Interviewer: The binder covers a face of beta strands on its target, with exposed isoleucines and aromatic rings in the middle and polar loops around the rim. The target is a DUF5666 domain-containing protein from Candidatus Kaiserbacteria, and the binder is a minibinder of 88 residues. Every structure and every binding effect discussed here is computed; none has been measured.
Target sequence: MREIHIANNGLMLLRGATVVSNSFGVIRVSMKWGFADFTWQIHTAPGTKFFTSKGEKETVEDIAAGDTVTVTGMLTGNGEEPTIVAEFVSEK
Starting binder sequence: SDVTVSEDEIEEIIDKYNIKNKKDAVKALKKLAEEEKDKNPKKVLLIAIILLPMFGGMNSKEVVELLKKIKSGKGVLEVLKKLIKSYE

This is the structural model for those sequences.
């Protein structure tokens, strides 16, 4: 189930995003709803927490293209793509 | 206030308003905006930035700008009305 949530403080949740790439902790994800394609930049930091689908801790290096993730973080930036600074990245 | 849009909600809107193209999407958004103008115009704006790209109406830079308006919460109804008018 795919979902986008925006809290009053700018905290966002993207549920069901597909990882397109992970280049040294700069993760790009796609949110395809039918034929629409939402591409988001996910910036990670040493404080970002990563979890497997079973809730076990993992690392940024475990996030691979093709994975389905839920991302929670702060909406930021003025670029050409929507950008989130991630607090949590959970697989499926 | 917090806003959430799910894939199921978008599918329900497409079915309810029989949306087959961008003109249908714009008509549906106009009705939703009027219904929600005093309640949750933020949610209608979030629906718009999901729904319009599905029918070729919006690029990612436009999405960035509209997300900033949703985040700020200021002038959301006016942004929504202007957006809808620009596609009419």
């Amino acid at each position: 189930m795919r979902e986008i949530h925006i809290a009053n403080n700018g905290l966002m949740l993207l549920r069901g995003a597909t990882v397109v790439s992970n280049s040294f902790g700069v993760i790009r994800v796609s949110m395809k709803w039918g034929f629409a394609d939402f591409t988001w930049q996910i910036h990670t930091a040493p404080g970002t927490k990563f979890f497997t689908s079973k809730g076990e801790k993992e690392t940024v290096e475990d996030i691979a293209a093709g994975d389905t993730v839920t991302v929670t973080g702060m909406l930021t930036g003025n670029g050409e793509e929507p950008t989130i600074v991630a607090e949590f990245v959970s697989e499926k | 206030s917090d806003v959430t849009v799910s894939e199921d909600e978008i599918e329900e809107i497409i079915d309810k308003y029989n949306i087959k193209n961008k003109k249908d999407a714009v008509k549906a958004l106009k009705k939703l905006a009027e219904e929600e103008k005093d309640k949750n115009p933020k949610k209608v704006l979030l629906i718009a930035i999901i729904l319009l790209p599905m029918f070729g109406g919006m690029n990612s830079k436009e999405v960035v700008e509209l997300l900033k308006k949703i985040k700020s919460g200021k002038g959301v109804l006016e942004v929504l009305k202007k957006l809808i008018k620009s596609y009419e």
How does the starting design sit on that face?

Designer: The binder's first strand pairs with a target strand: V3 and V5 form backbone hydrogen bonds with the target's I6 and I4. Beside it, E7 on helix 1 holds the target's R2. Helix 3 crosses the target's I4, W33 and F38, and helix 4 runs along W40 and L75 to the loop at 76-82. This is the first working design, and each new design is compared with the working design of the moment.

Interviewer: Take V3A, K61T, L67V and I70H together. What do the old residues do?

Designer: V3 pairs with the target's I6 through its backbone. On helix 4, K61 only grazes E80, L67 packs against W40, L75 and P82, and I70 covers I6. With all four replaced, predicted affinity decreases sharply, and the working design stays. The model finds no reliable placement, so there are no new contacts to read. Putting a polar histidine where I70 meets a greasy residue may hurt, but the four effects can't be separated.

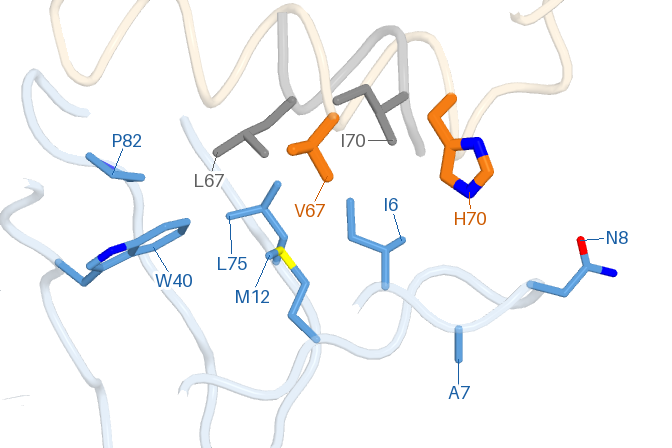
L67V and I70H near the target's I6, W40, L75 and P82, with old side chains gray, new ones orange and target residues blue. Dashes in these pictures mark polar contacts in a single prediction; the description keeps to bonds found in a majority of the models.

Interviewer: Now T4K, alone, on the binder's first strand.

Designer: T4 packs against the target's E3 and H5 and hydrogen-bonds to H5. With lysine there, predicted affinity is essentially unchanged, so the replacement isn't kept. K4 still packs on H5. Elsewhere, the binder's K61 gains a salt bridge with E80, while D2 loses its packing on H5 and L46 its packing on I6. These small gains and losses may roughly cancel.

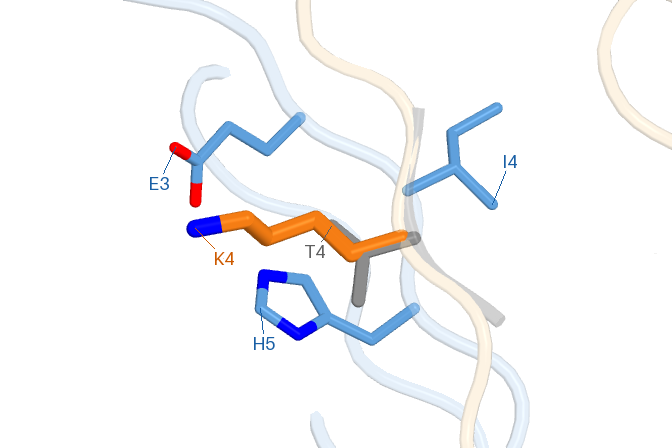
T4K beside the target's E3, I4 and H5.

Interviewer: Another group: V3S, I50M, S60K and V64Q. What is at stake?

Designer: V3 brings its backbone pairing with I6. I50, on helix 3, packs on the target's I4 and W33. At the start of helix 4, the S60 side chain hydrogen-bonds to the backbone of E80, and further along V64 packs on E81 and P82. Predicted affinity decreases sharply with this set, and the working design stands. Again no trustworthy pose emerges. Glutamine is a poor match for V64's greasy contact with P82, which may contribute, but nothing here isolates it.

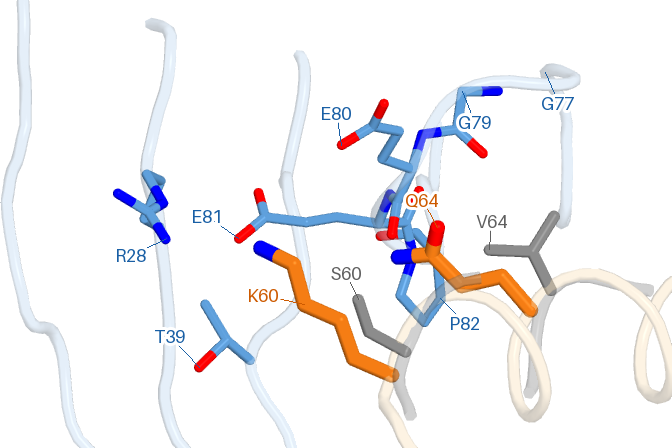
V64Q and S60K, laid onto the earlier pose, near the target's E80, E81 and P82.

Interviewer: What about S6F, E7I, K42N and S60W?

Designer: S6 merely brushes R2, E3 and W33. E7 pairs with R2 through its backbone, packs on it and forms a salt bridge. K42, on helix 3, hydrogen-bonds to N8, and S60 holds the backbone of E80. This combination also brings a sharp decrease in predicted affinity, so it is dropped. The binder shifts on the target. F6 packs on M1 and E3, I7 on R2, M31 and W33, and W60 on L75, E81 and P82, while N42 touches nothing steadily. S1 and D2 lose their hydrogen bonds to N8. The bulky rings at 6 and 60 may need room that the original placement doesn't offer.

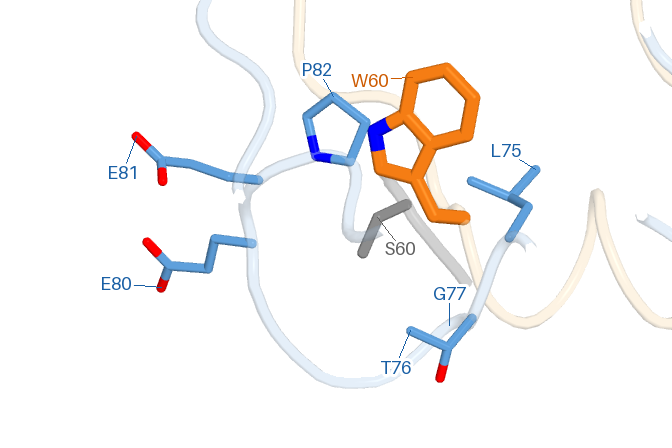
S60W near the target's L75, E81 and P82, with the old binder laid onto the shifted pose.

Interviewer: V64 comes up again, this time as V64I. It packs on the target's E81 and P82. Does isoleucine change much?

Designer: Predicted affinity stays about level, and valine remains in the working design. I64 keeps both contacts and adds E80. Other contacts drift: V3 gains a backbone hydrogen bond to H5, while T4 loses H5, K42 loses N8 and L67 loses L75. Isoleucine is only slightly larger and just as greasy, which may be why so little changes.

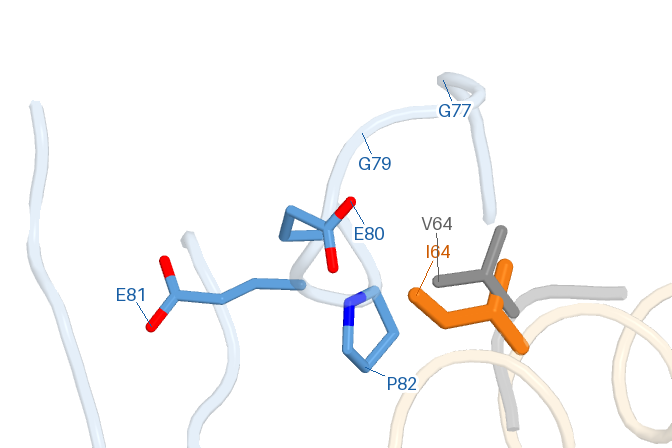
V64I against the target's E80, E81 and P82.

Interviewer: And L67Q, on the same helix?

Designer: L67 sits among the target's W40, L75 and P82. Exchange it for glutamine and predicted affinity decreases sharply; the working design keeps its leucine. The model no longer places the binder with confidence. Since this replacement is alone, the loss belongs to it, and the likely reason is a polar side chain in a greasy site.

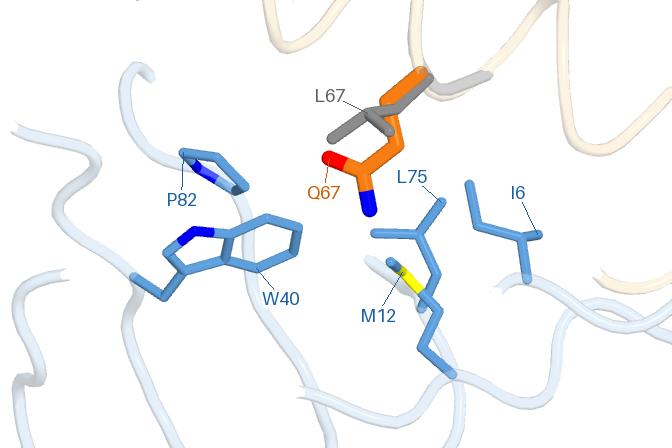
L67Q, laid onto the earlier pose, near the target's W40, L75 and P82.

Interviewer: I49V shortens a helix 3 side chain. What does I49 touch?

Designer: Very little: it grazes the target's F38. The design shows no meaningful change in predicted affinity, and I49 stays. V49 has no steady contact. T4 also loses H5, K42 loses N8 and K71 loses G10, apparently at little cost. With so slight a contact to begin with, trimming the side chain probably gives up little.

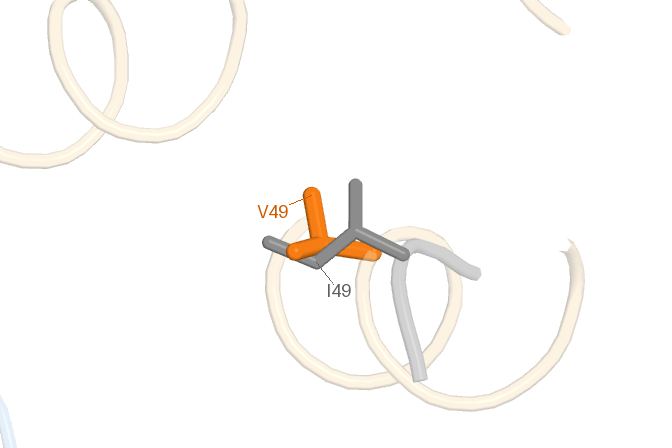
I49V on helix 3, with no target residue close enough to be drawn.

Interviewer: V5Y is on the strand that pairs with the target.

Designer: V5 pairs with the target's I4 through its backbone, and its side chain packs on W33. Tyrosine here makes predicted affinity decrease sharply, so valine stays. No dependable pose remains to show what Y5 would touch. Tyrosine is much bulkier than valine, and the space beside W33 may not hold it.

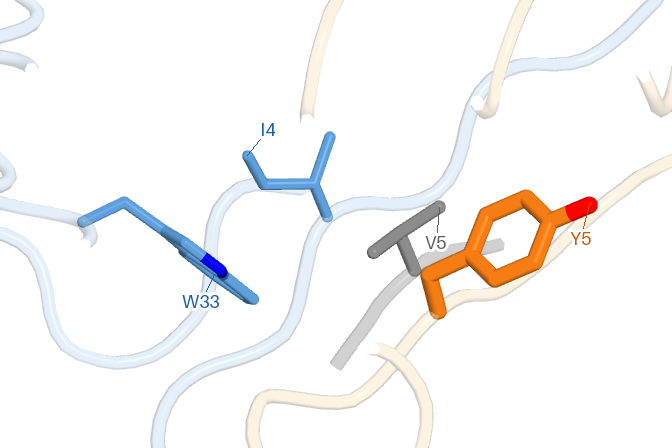
V5Y near the target's I4 and W33.

Interviewer: Then I70T, near the end of helix 4, where I70 packs on the target's I6.

Designer: Predicted affinity decreases, plainly but less drastically than with tyrosine at 5. The working design is unchanged. T70 still packs on I6, and V3 gains a backbone hydrogen bond to H5, so the contacts alone don't show the loss. Threonine's more polar side chain probably suits I6 less well than isoleucine does.

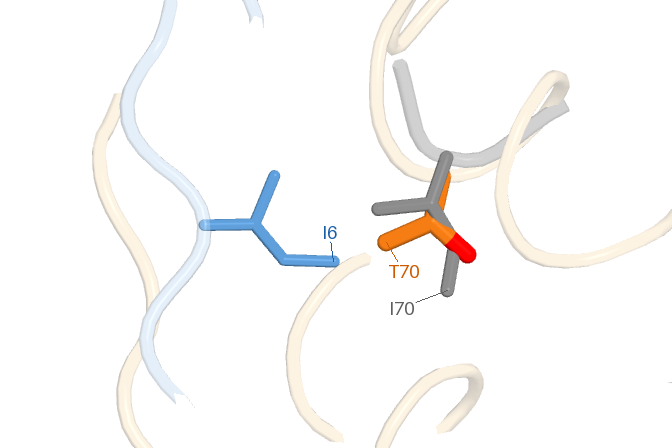
I70T against the target's I6.

Interviewer: Four together again: L46M, K68Q, I70F and K71N.

Designer: L46, on helix 3, packs on the target's I4 and I6. On helix 4, K68 hydrogen-bonds to N78, I70 packs on I6, and K71 packs on G10 and L75 while its side chain hydrogen-bonds to the backbone of L75. With this set, predicted affinity decreases plainly, and none of it is carried forward. M46 has only a marginal contact with I4, Q68 hydrogen-bonds to the backbone of G77, and F70 still covers I6. N71 keeps L75 but loses the hydrogen bond and G10, perhaps because asparagine is shorter than lysine. Which replacement costs most is unknown.

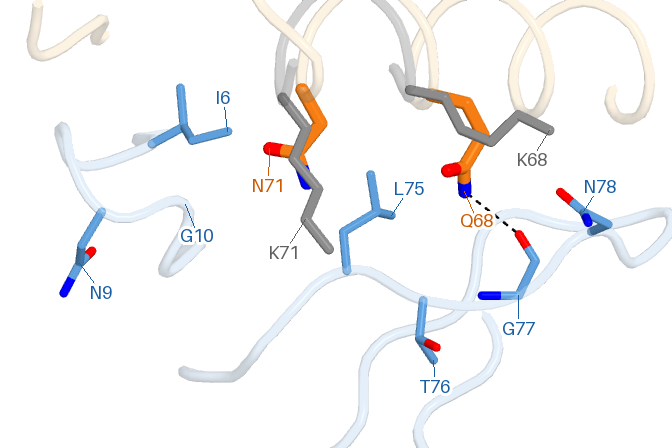
K71N and K68Q near the target's G10, L75, G77 and N78.

Interviewer: P53K puts a lysine on helix 3, where P53 packs on the target's F38.

Designer: Here predicted affinity increases, and K53 enters the working design. It packs on both A36 and F38. Three contacts disappear elsewhere: T4 with H5, I50 with I4, and S60 with the backbone of E80. Lysine's long side chain can cover more of the surface than proline's compact ring, which may explain the gain.

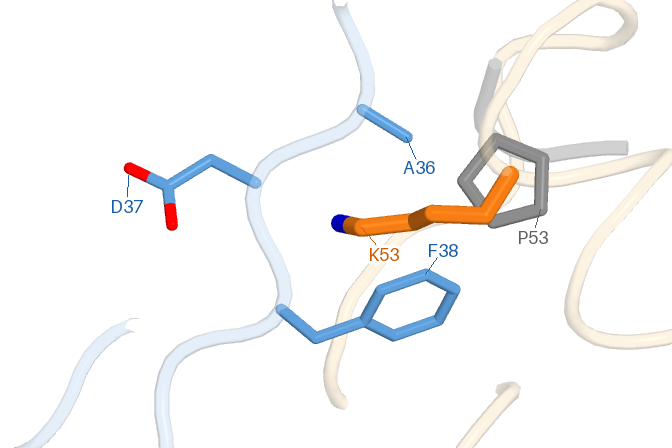
P53K beside the target's A36, D37 and F38.

Interviewer: With K53 in place, consider D2N, in the loop before the first strand.

Designer: D2 packs on the target's H5 and A7, and its side chain hydrogen-bonds to the backbone of N8. Asparagine leaves predicted affinity about where it was, so D2 stays. N2 keeps all of those contacts and adds a hydrogen bond from its own backbone to N8. The two side chains are similar in size and both can hydrogen-bond, so the negative charge seems to matter little.

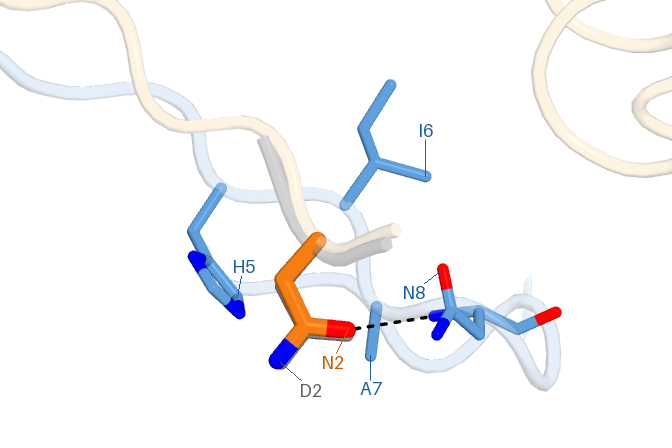
D2N near the target's H5, A7 and N8.

Interviewer: I50L swaps one greasy side chain for another on helix 3.

Designer: In the working design, I50 packs on the target's W33 and F38. L50 does the same, and predicted affinity barely moves; isoleucine stays. The two side chains are equally large and greasy, so either probably serves against those rings.

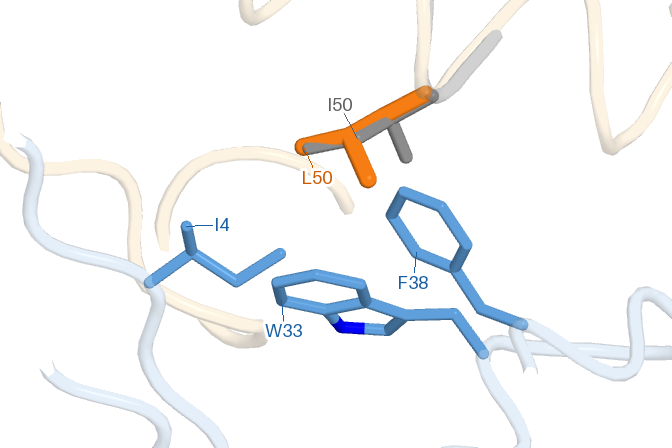
I50L near the target's I4, W33 and F38.

Interviewer: Back to position 5, with V5K. V5 still pairs with I4 and packs on W33?

Designer: It does. Lysine there sends predicted affinity down sharply, and valine is kept. K5 loses both contacts and only skims E3, and S1 loses its backbone hydrogen bond to N8. New packing by I49 and V63 on F38, and by K71 on L75, doesn't make up for it. A charged side chain is probably a poor replacement for a greasy one beside W33.

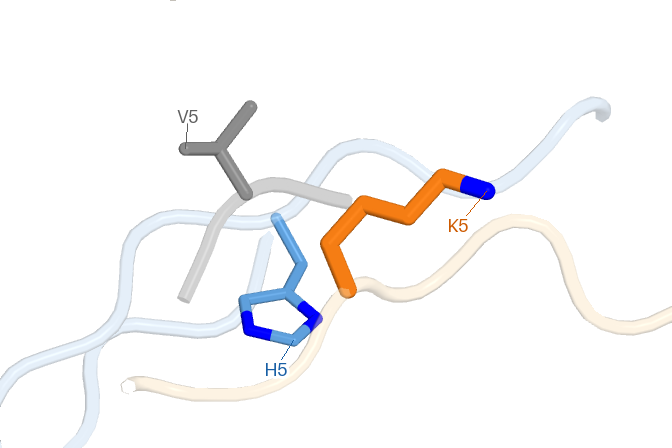
V5K near the target's H5, with the old binder laid onto the new pose.

Interviewer: D2S makes that loop residue smaller. D2 still has H5, A7 and the backbone of N8.

Designer: Predicted affinity is again nearly the same, and the working design keeps D2. S2 packs only on A7, but its backbone hydrogen-bonds to N8, and T4 regains its packing on H5. Those contacts may offset what the shorter side chain gives up.

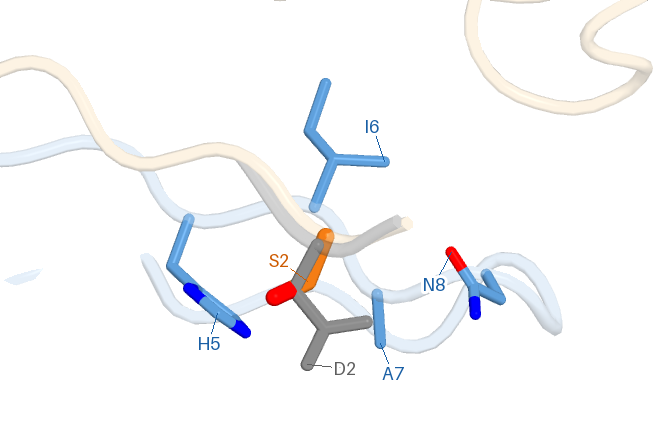
D2S near the target's H5, A7 and N8.

Interviewer: Next, S1A, V5S, S6P and E7D, all along the binder's first stretch.

Designer: S1 has a backbone hydrogen bond to N8, V5 its pairing with I4 and packing on W33, S6 slight contact with R2, E3 and W33, and E7 its backbone pairing, packing and salt bridge with R2. The four together cause a sharp decrease in predicted affinity, and the working design stands. A1 and P6 hold nothing steady, S5 hardly reaches E3, I4 and H5, and D7 hardly reaches R2. M54 gains W33, but T4 loses its hydrogen bond to H5. Small, polar serine probably can't replace valine against W33, though the other three replacements may share the blame.

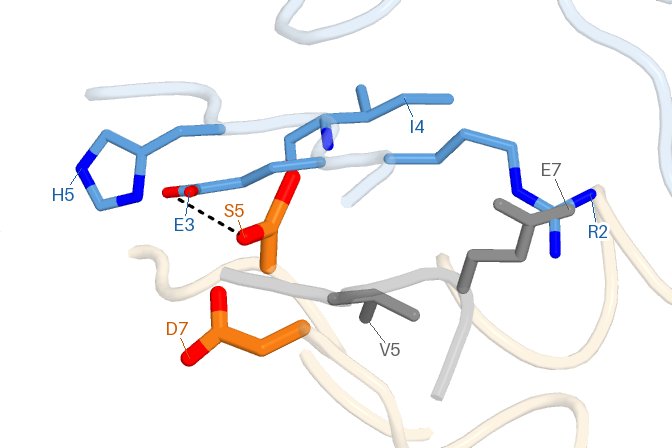
E7D and V5S near the target's R2, E3, I4 and H5, with the old binder laid onto the new pose.

Interviewer: Another set touches the same stretch: S6T, E7W, K42R and K68Q.

Designer: S6 and E7 have the contacts just described. K42 hydrogen-bonds to N8, and K68 now only brushes G77. This time predicted affinity increases, and all four replacements join K53 in the working design. T6 packs on E3. W7 gives up the salt bridge but keeps the backbone pairing with R2, and packs on R2, W33 and G34. R42 hydrogen-bonds to N8 and to the backbone of A7, and Q68 to the backbone of G77. D2 also gains a hydrogen bond to H5, and I49 and V63 pack on F38. Tryptophan's broad aromatic surface against W33 may be a large part of it, but the set doesn't isolate any one replacement.

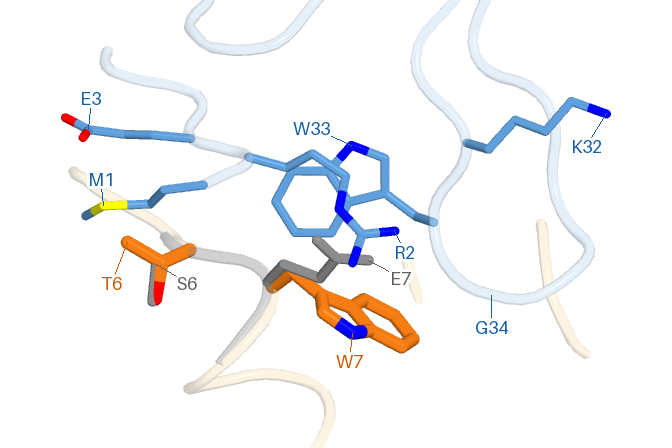
E7W and S6T near the target's R2, E3, W33 and G34.

Interviewer: And S1V, at the very start of the chain?

Designer: S1 now makes only faint contact with the target's N8. Valine produces no real change in predicted affinity, so serine stays. V1 forms a backbone hydrogen bond to N8, while L46 loses its packing on I6. A backbone bond depends little on the side chain, which may be why the position is tolerant.

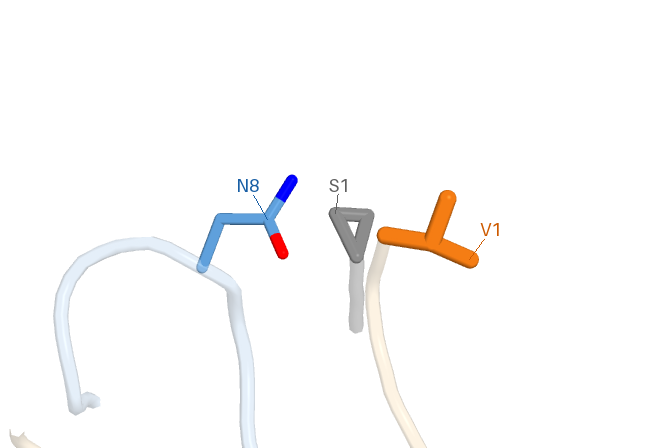
S1V beside the target's N8.

Interviewer: So which design comes out best, and how far has it moved?

Designer: It is the working design with S6T, E7W, K42R, P53K and K68Q, and its predicted affinity is far higher than the starting design's.
Final binder sequence: SDVTVTWDEIEEIIDKYNIKNKKDAVKALKKLAEEEKDKNPRKVLLIAIILLKMFGGMNSKEVVELLQKIKSGKGVLEVLKKLIKSYE

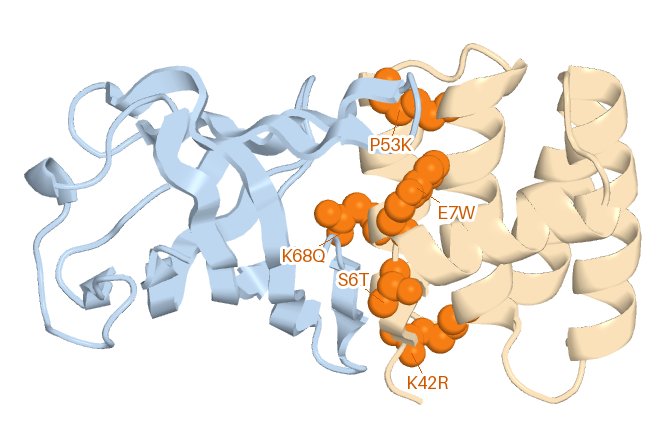
The whole final complex, target pale blue and binder pale orange, with the changed side chains as orange spheres.

Interviewer: What does this target want from a binder?

Designer: The predictions favor a greasy core with a polar rim. At 5, they favor valine, paired with I4 and packed on W33: tyrosine and lysine each fail there alone, and serine fails within a group. At 67, leucine suits W40, L75 and P82, and glutamine is to be avoided. At 70, isoleucine suits I6 better than threonine; histidine and phenylalanine appear only in weaker groups. Position 50 accepts isoleucine or leucine, and 64 valine or isoleucine.

Around these, a long lysine at 53 is favored over A36 and F38. Tryptophan at 7, arginine at 42 and glutamine at 68 come with a gain, but only as a set with threonine at 6, and glutamine at 68 also appears in a weaker group. Positions 1, 2 and 4 tolerate the single changes tried, so they look like poor places to seek large gains. Above all, the predictions advise against polar or charged side chains where the binder meets W33, W40 and L75.